# A nanobody interface with a GSKIP domain-containing protein

The target, a GSKIP domain-containing protein from Agaricaceae (possibly one domain of it): MASSFFGQELHRALREQGPAIHSFKIVNAGPLQAVARVKILEGHTIEVLLTQQGYKVDCKPNEGMSSTFESVEDLLHSLSPLYAQRRSEALFEALKRLS

The starting nanobody: QVQLVESGGGLVQPGGSLRLSCAASGFRFTDHPNLALGWFRQAPGQGLEAVAAIDVRYGDTYYADSVKGRFTISRDNSKNTLYLQMNSLRAEDTAVYYCAAADFDFRTGTLSNIYWGQGTLVTVSS

The two are predicted to dock like this:
Amino acid sequence: MASSFFGQELHRALREQGPAIHSFKIVNAGPLQAVARVKILEGHTIEVLLTQQGYKVDCKPNEGMSSTFESVEDLLHSLSPLYAQRRSEALFEALKRLS
Amino acid sequence: QVQLVESGGGLVQPGGSLRLSCAASGFRFTDHPNLALGWFRQAPGQGLEAVAAIDVRYGDTYYADSVKGRFTISRDNSKNTLYLQMNSLRAEDTAVYYCAAADFDFRTGTLSNIYWGQGTLVTVSS
């Protein structure tokens, strides 16, 4: 039995974030969607939904505006200032190694 | 052919300002979502020092402590050009300044396909 595309893709995308998130767990995967709980560096957990339409934070019943992102990186950069900071620090550390 | 060409260096008095430019050709910033751009400098008799960095995808910036608050890195995607605005210049900022472009792999923390400019001299002297 093949794993769902969305579950596999969401797992791969979150695994690639490395130290820029604390942890994640795939909590649902089906033929049309996948959901992960992601503990961001700010210390709390968000739910990330992946469908054919892209990535979004899974909204509660009181949902104001829910943005759809083309990548989990864009979602995390938008929602997690510490994610953005960690990426910039990693970049500068890499550049310093050229010195 | 990939090329980076710096300009804007020169002689300036302490406390003065200069703006360096680095024009890129042979590729477009916007075609490379993992592109990182940086400025380095090398003072006479010293090693190479990373000064400032910007990622192309998000425009996030980082600075060496020695220049924080005085220097500003930026880029203009439409002109395919990287900039370094240098304010409140000090004698210790005297160096040859180089721009660089590279692909940054955030997951592994590594750089690849590294290109350097030819350098532009900044002299801060009374």

The site lay mainly along the target's C-terminal helix, where L91, F92, L95 and L98 met the nanobody's framework and loops. CDR2 also reached target D74 and H77, while CDR3 extended toward target E16 and A20. Numbering is sequential along each chain rather than by an antibody scheme.

Nothing was measured in the lab: every structure was predicted, and each effect was judged from the computed interface. Each mutant was built on the working design, meaning the best variant up to that point, and compared with it.

## The polar edges of CDR2 and CDR3

R57E reversed the charge of a CDR2 arginine that formed a salt bridge with target D74. Predicted affinity was about the same. E57 sat near the like-charged D74, while binder R107 gained a salt bridge to target E16. Either the original pair mattered little or the new one compensated.

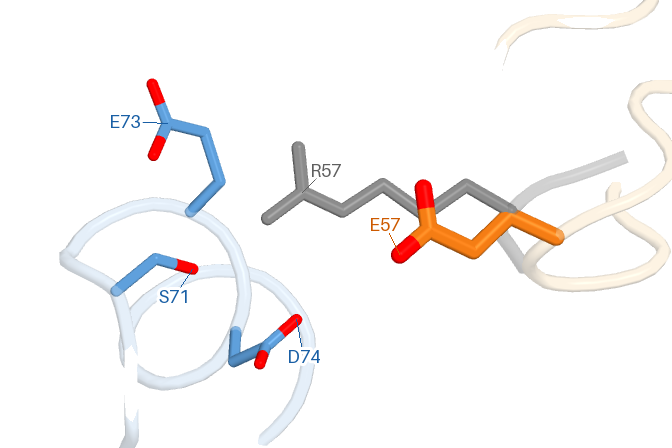
R57E beside target S71, E73 and D74, with the old side chain gray, the new one orange and target residues blue. Throughout, dashed lines are the polar contacts of just the one model drawn; the text goes by what most predictions agree on, which may be fewer bonds.

G109E added a side chain to a CDR3 glycine whose backbone hydrogen-bonded to target R97. The modelled interface held level. The glutamate kept that bond, touched target P19 and A90 and paired with R86, so extra contacts alone brought no advantage.

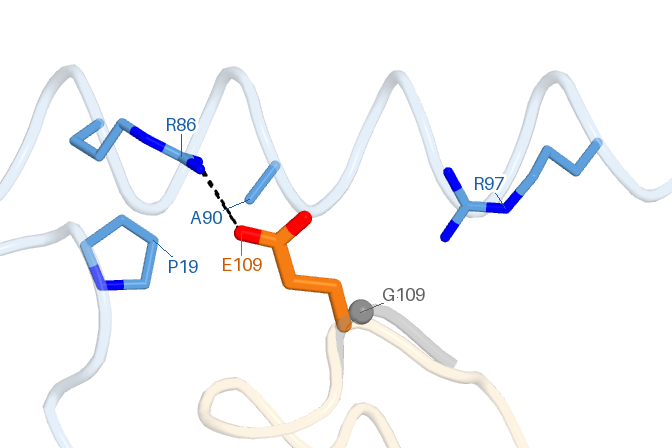
G109E with target P19, R86, A90 and R97.

R107G removed a CDR3 side chain that rested against target E16. Predicted binding was essentially unchanged. Glycine hardly reached E16, suggesting that the arginine contributed little in this setting.

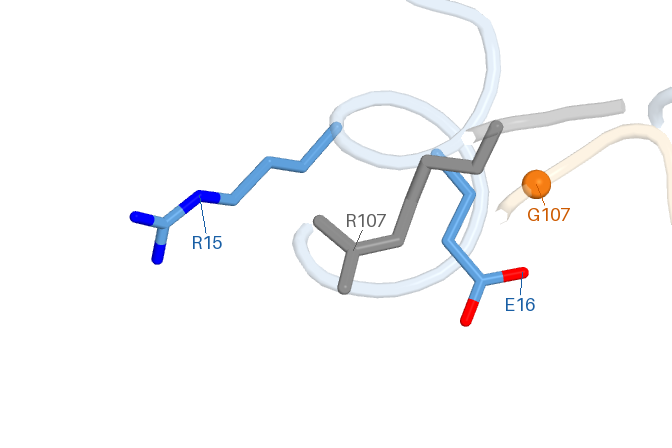
R107G beside target R15 and E16.

## The surface around target R87

F106W enlarged a CDR3 ring lying against target A20, R87 and A90. Computed affinity stayed much the same. Tryptophan exchanged A90 for target Q17 and E73, apparently an even trade.

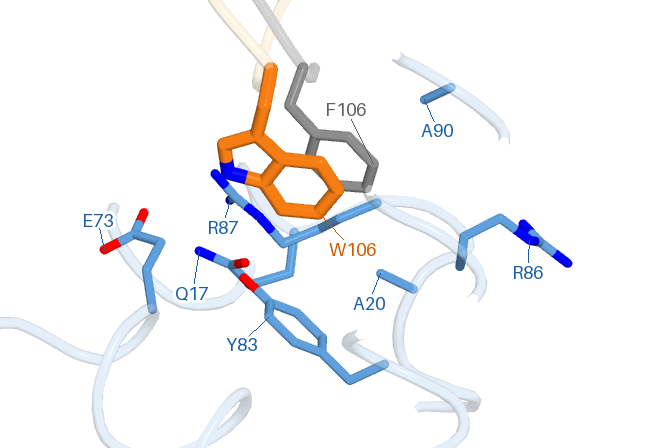
F106W among target Q17, A20, E73, R87 and A90.

F106K replaced the same ring with a flexible, positively charged chain. This was predicted to diminish binding. Lysine made a backbone hydrogen bond to target R87 but lost the ring's packing, and its charge was probably unwelcome beside an arginine.

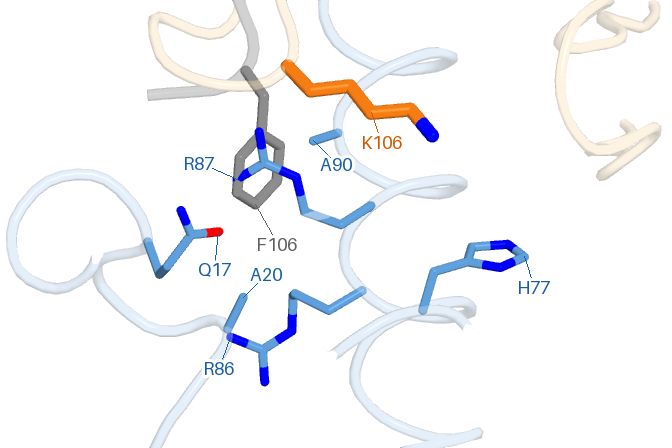
F106K near target A20, R87 and A90.

D55E lengthened a CDR2 acid that only grazed target L91. The modelled interface was comparable, although E55 formed a salt bridge with target R87. The starting sequence remained the working design.

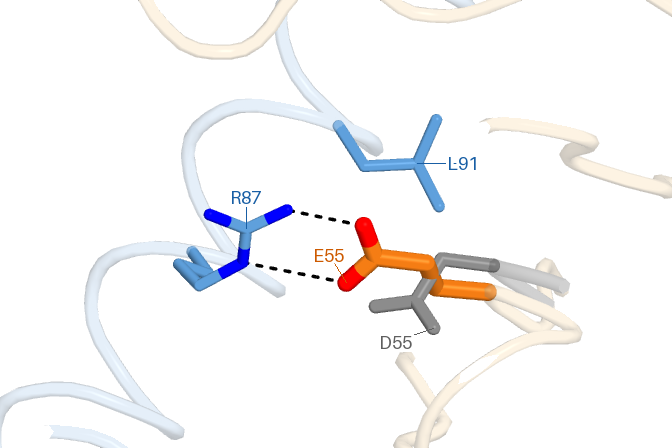
D55E with target R87 and L91.

F106L put a branched aliphatic side chain in place of the ring contacting target A20, R87 and A90. Predicted affinity was higher, and the edit was carried forward. Leucine nestled against target Q17, A20 and R87, while binder R107 gained contact with target R15 and a backbone-to-backbone hydrogen bond with E16. The smaller hydrophobe may have let the loop settle more closely.

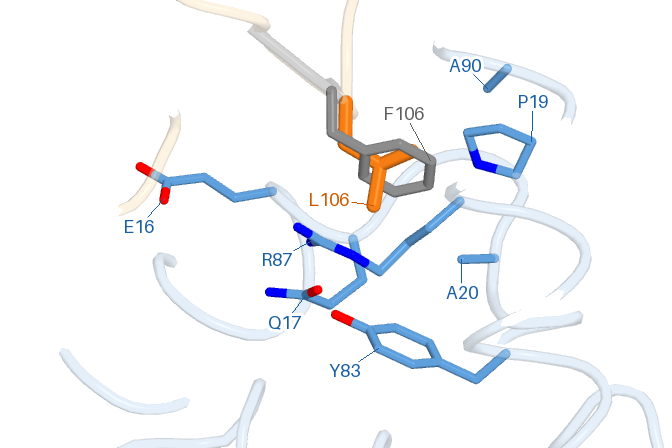
F106L among target E16, Q17, A20, R87 and A90.

L106Y exchanged that leucine, with its contacts to target Q17, A20 and R87, for a hydroxyl-bearing ring. The modelled interface deteriorated sharply. Tyrosine retained only R87, and binder R107 lost contact with target R15. Since tryptophan had matched phenylalanine, bulk alone seems an unlikely cause; the hydroxyl may have been hard to accommodate.

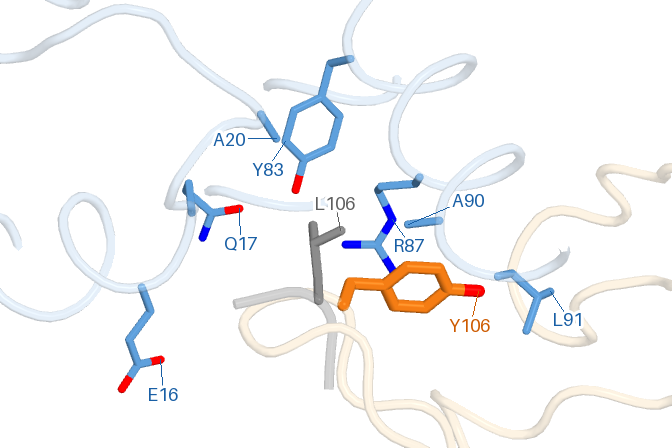
L106Y near target Q17, A20, Y83 and R87.

## The CDR3 flanks and the CDR2 edge

R57K + R107P + T108R altered the binder's salt bridge to target D74, its contact with target R15 and E16, and a threonine with no stable partner. Predicted affinity was lower. K57 scarcely reached D74, P107 touched E16 without the backbone bond, and R108 found no partner. Proline may have distorted the loop, but its effect was not isolated.

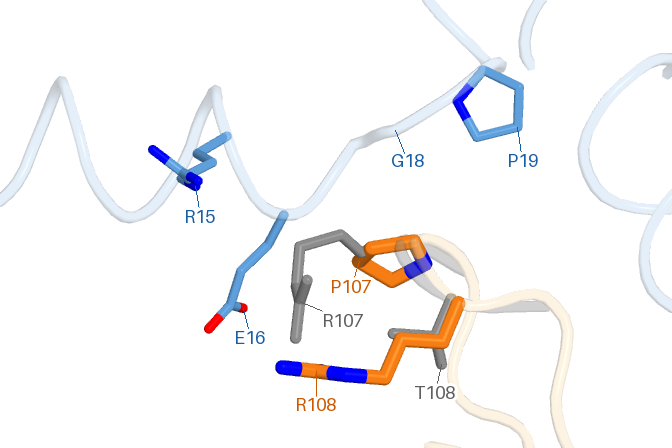
R107P + T108R beside target R15, E16, G18 and P19.

F104V shrank a CDR3 residue covering target A90, L91 and A94. Predicted binding hardly moved, so phenylalanine stayed. Valine kept L91 and A94. New CDR1 hydrogen bonds to target R87 perhaps offset the loss of framework bonds to target S99.

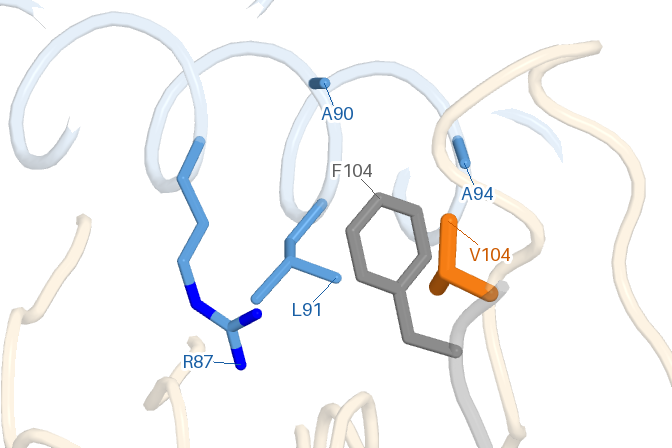
F104V against target R87, A90, L91 and A94.

D105N neutralized a CDR3 aspartate that had no lasting target contact. The modelled interface improved, and N105 entered the working design. Asparagine only brushed target E16, while binder R107 gained a salt bridge to it. That bridge had also appeared in mutants with unchanged outcomes, so removing negative charge near E16 may be the better explanation.

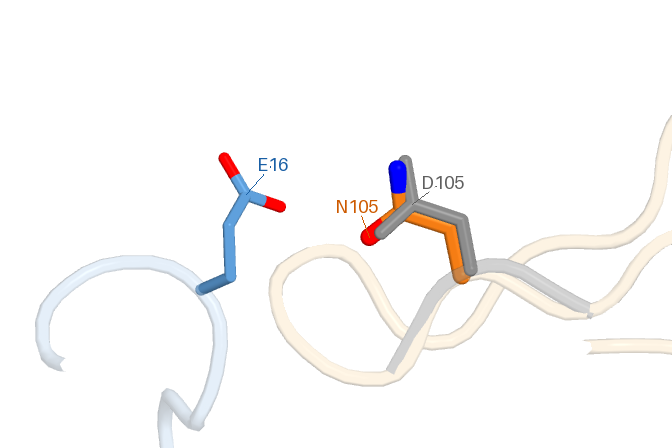
D105N near target E16.

R57K, now alone, replaced an arginine that hydrogen-bonded to target S71, touched E73 and paired with D74. Expected affinity was similar, and the edit was not kept. Lysine preserved only the salt bridge, again suggesting a tolerant position.

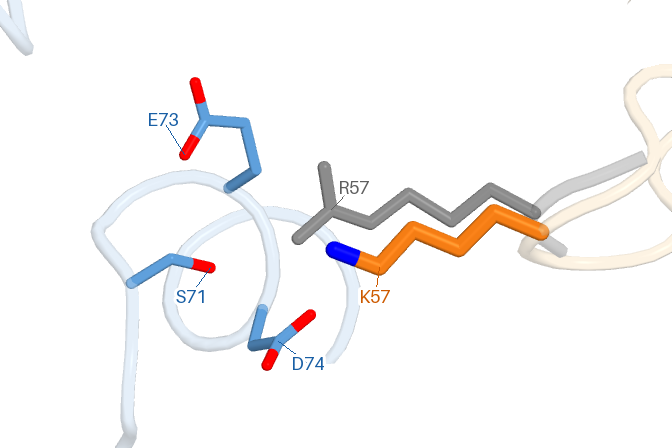
R57K beside target S71, E73 and D74.

## The face of the C-terminal helix

N34M + A36F + I114W changed two CDR1 residues and one in CDR3, which respectively skimmed target R87, touched L91 and lay against L98. Together they were predicted to diminish binding greatly. M34 and W114 kept similar contacts and F36 added target L95, but framework contacts with target K96 and S99 were lost. The added bulk may have displaced the helix, though no single edit can be blamed.

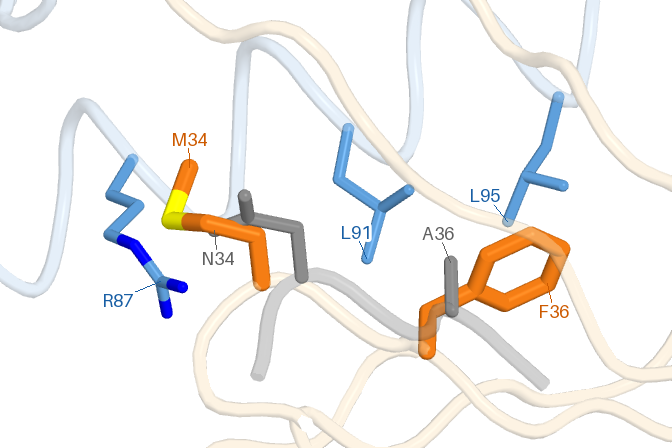
N34M + A36F with target R87, L91 and L95.

P33A + D60A + N105I replaced a CDR1 proline at the fringe of target R87, a CDR2 aspartate hydrogen-bonded to target H77, and the asparagine near target E16. The combination was predicted to boost binding and became the working design. A33 and I105 had no persistent contacts, while A60 met target F92 and binder F40 reached target S99. A small nonpolar group plausibly suited F92, but any of the three edits could have contributed.

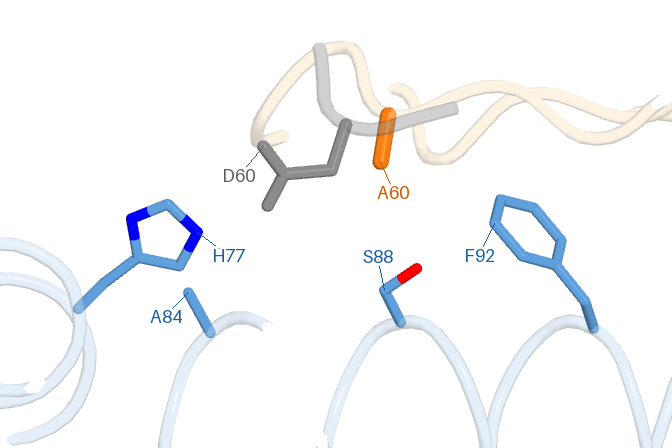
D60A among target H77, A84, S88 and F92.

## The CDR3 tip and neighbouring loops

A36G + L106F + R107P changed the alanine against target L91 and L95, the leucine among target Q17, A20, Y83 and R87, and the arginine engaging target R15 and E16. The modelled interface deteriorated. G36 made only glancing contact with L91, F106 traded Q17 for target R86 and A90, and P107 shifted to target Q17 and P19. Lost helix packing and the missing E16 bonds were both plausible costs.

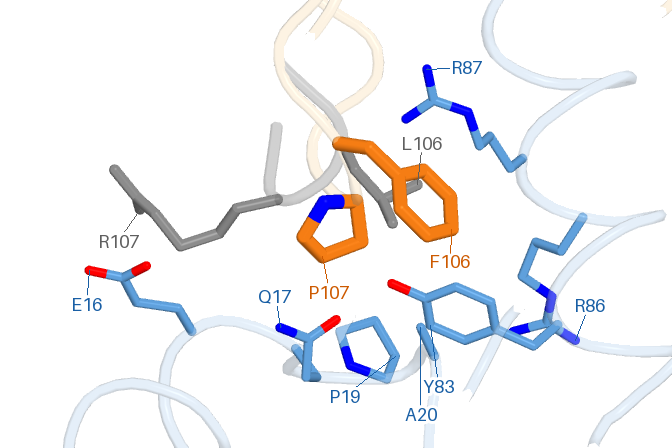
L106F + R107P near target E16, Q17, P19, Y83 and R87.

R57K + Y58D + L106E replaced the arginine bonded to target S71 and D74, a CDR2 tyrosine, and the same leucine. The tyrosine had hydrogen-bonded to target E73 and D74 and leaned on H77 and R87. Predicted affinity was much lower. K57 still paired with D74, but D58 held only H77, and E106 only R87. The new salt bridge from E106 to R87 apparently could not replace the lost packing and hydrogen bonds.

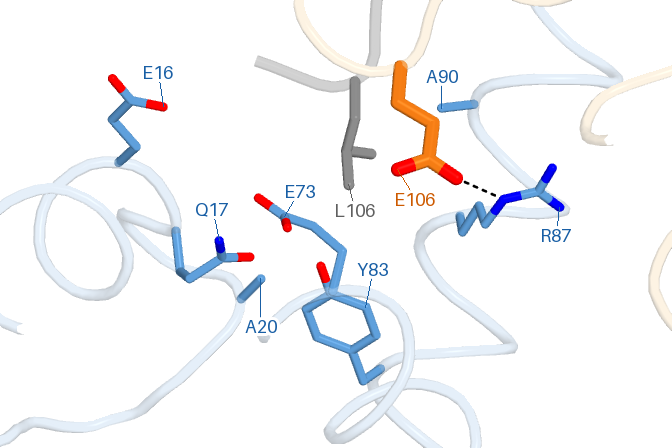
L106E among target Q17, A20, Y83 and R87.

N34F + L106Q + R107K changed an asparagine now hydrogen-bonded to target R87, the leucine between target Q17 and R87, and the arginine paired with target E16. The mutant was predicted to diminish binding. F34 lay against target E73 and R87 without the hydrogen bond, and K107 kept the backbone bond but lost the salt bridge. Q106 retained leucine's neighbours and hydrogen-bonded to target Q17 and Y83, which perhaps did not repay the cost of burying an amide. These effects could not be separated.

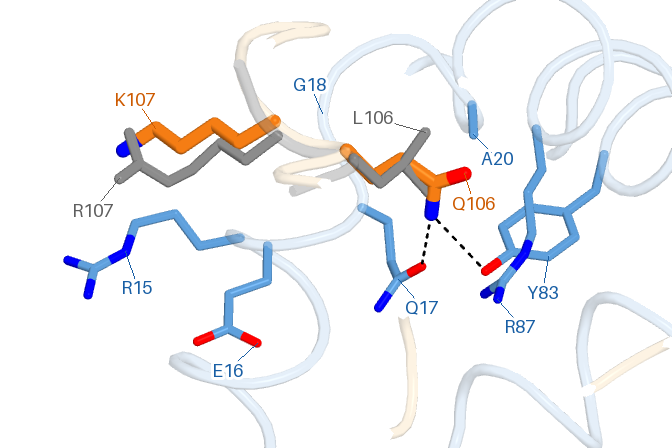
L106Q + R107K with target R15, E16, Q17, Y83 and R87.

## The whole interface

The best design carried P33A + D60A + D105I + F106L relative to the start. Its interface was confidently modelled, and its predicted binding was far stronger.

Its sequence: QVQLVESGGGLVQPGGSLRLSCAASGFRFTDHANLALGWFRQAPGQGLEAVAAIDVRYGATYYADSVKGRFTISRDNSKNTLYLQMNSLRAEDTAVYYCAAADFILRTGTLSNIYWGQGTLVTVSS

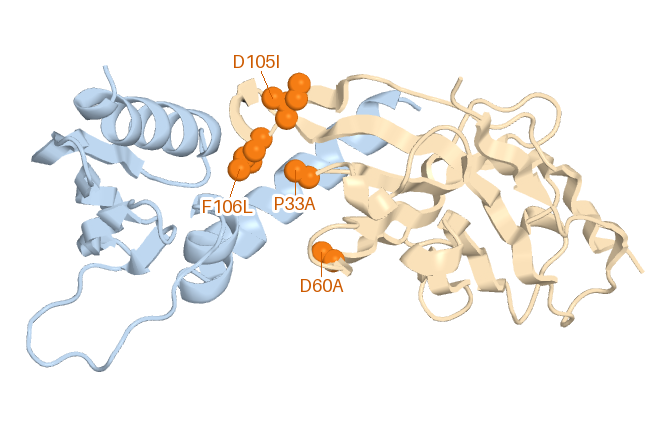
The final complex, with the target pale blue, the binder pale orange and side chains differing from the start as orange spheres.

The predictions favored a hydrophobic surface along target L91, F92, A94, L95 and L98, supplied by binder A36, F40, A53, A60, Y62, F104, L111, I114 and W116. Around it, binder Y58 hydrogen-bonded to target E73 and D74, binder N34 and D55 engaged target R87, and the CDR3 backbone bonded to target E16 and R97.

The clearest preferences in the binder were a compact hydrophobe, leucine, at 106 and an uncharged residue at 105. Position 57 tolerated either charge, and 104 accepted a smaller hydrophobe. The predictions argued against lysine or tyrosine at 106. From combined edits only, they also disfavored proline at 107, acids at 58 and 106, and added bulk at 34, 36 and 114. An extra salt bridge or hydrogen bond was no guarantee of higher predicted affinity.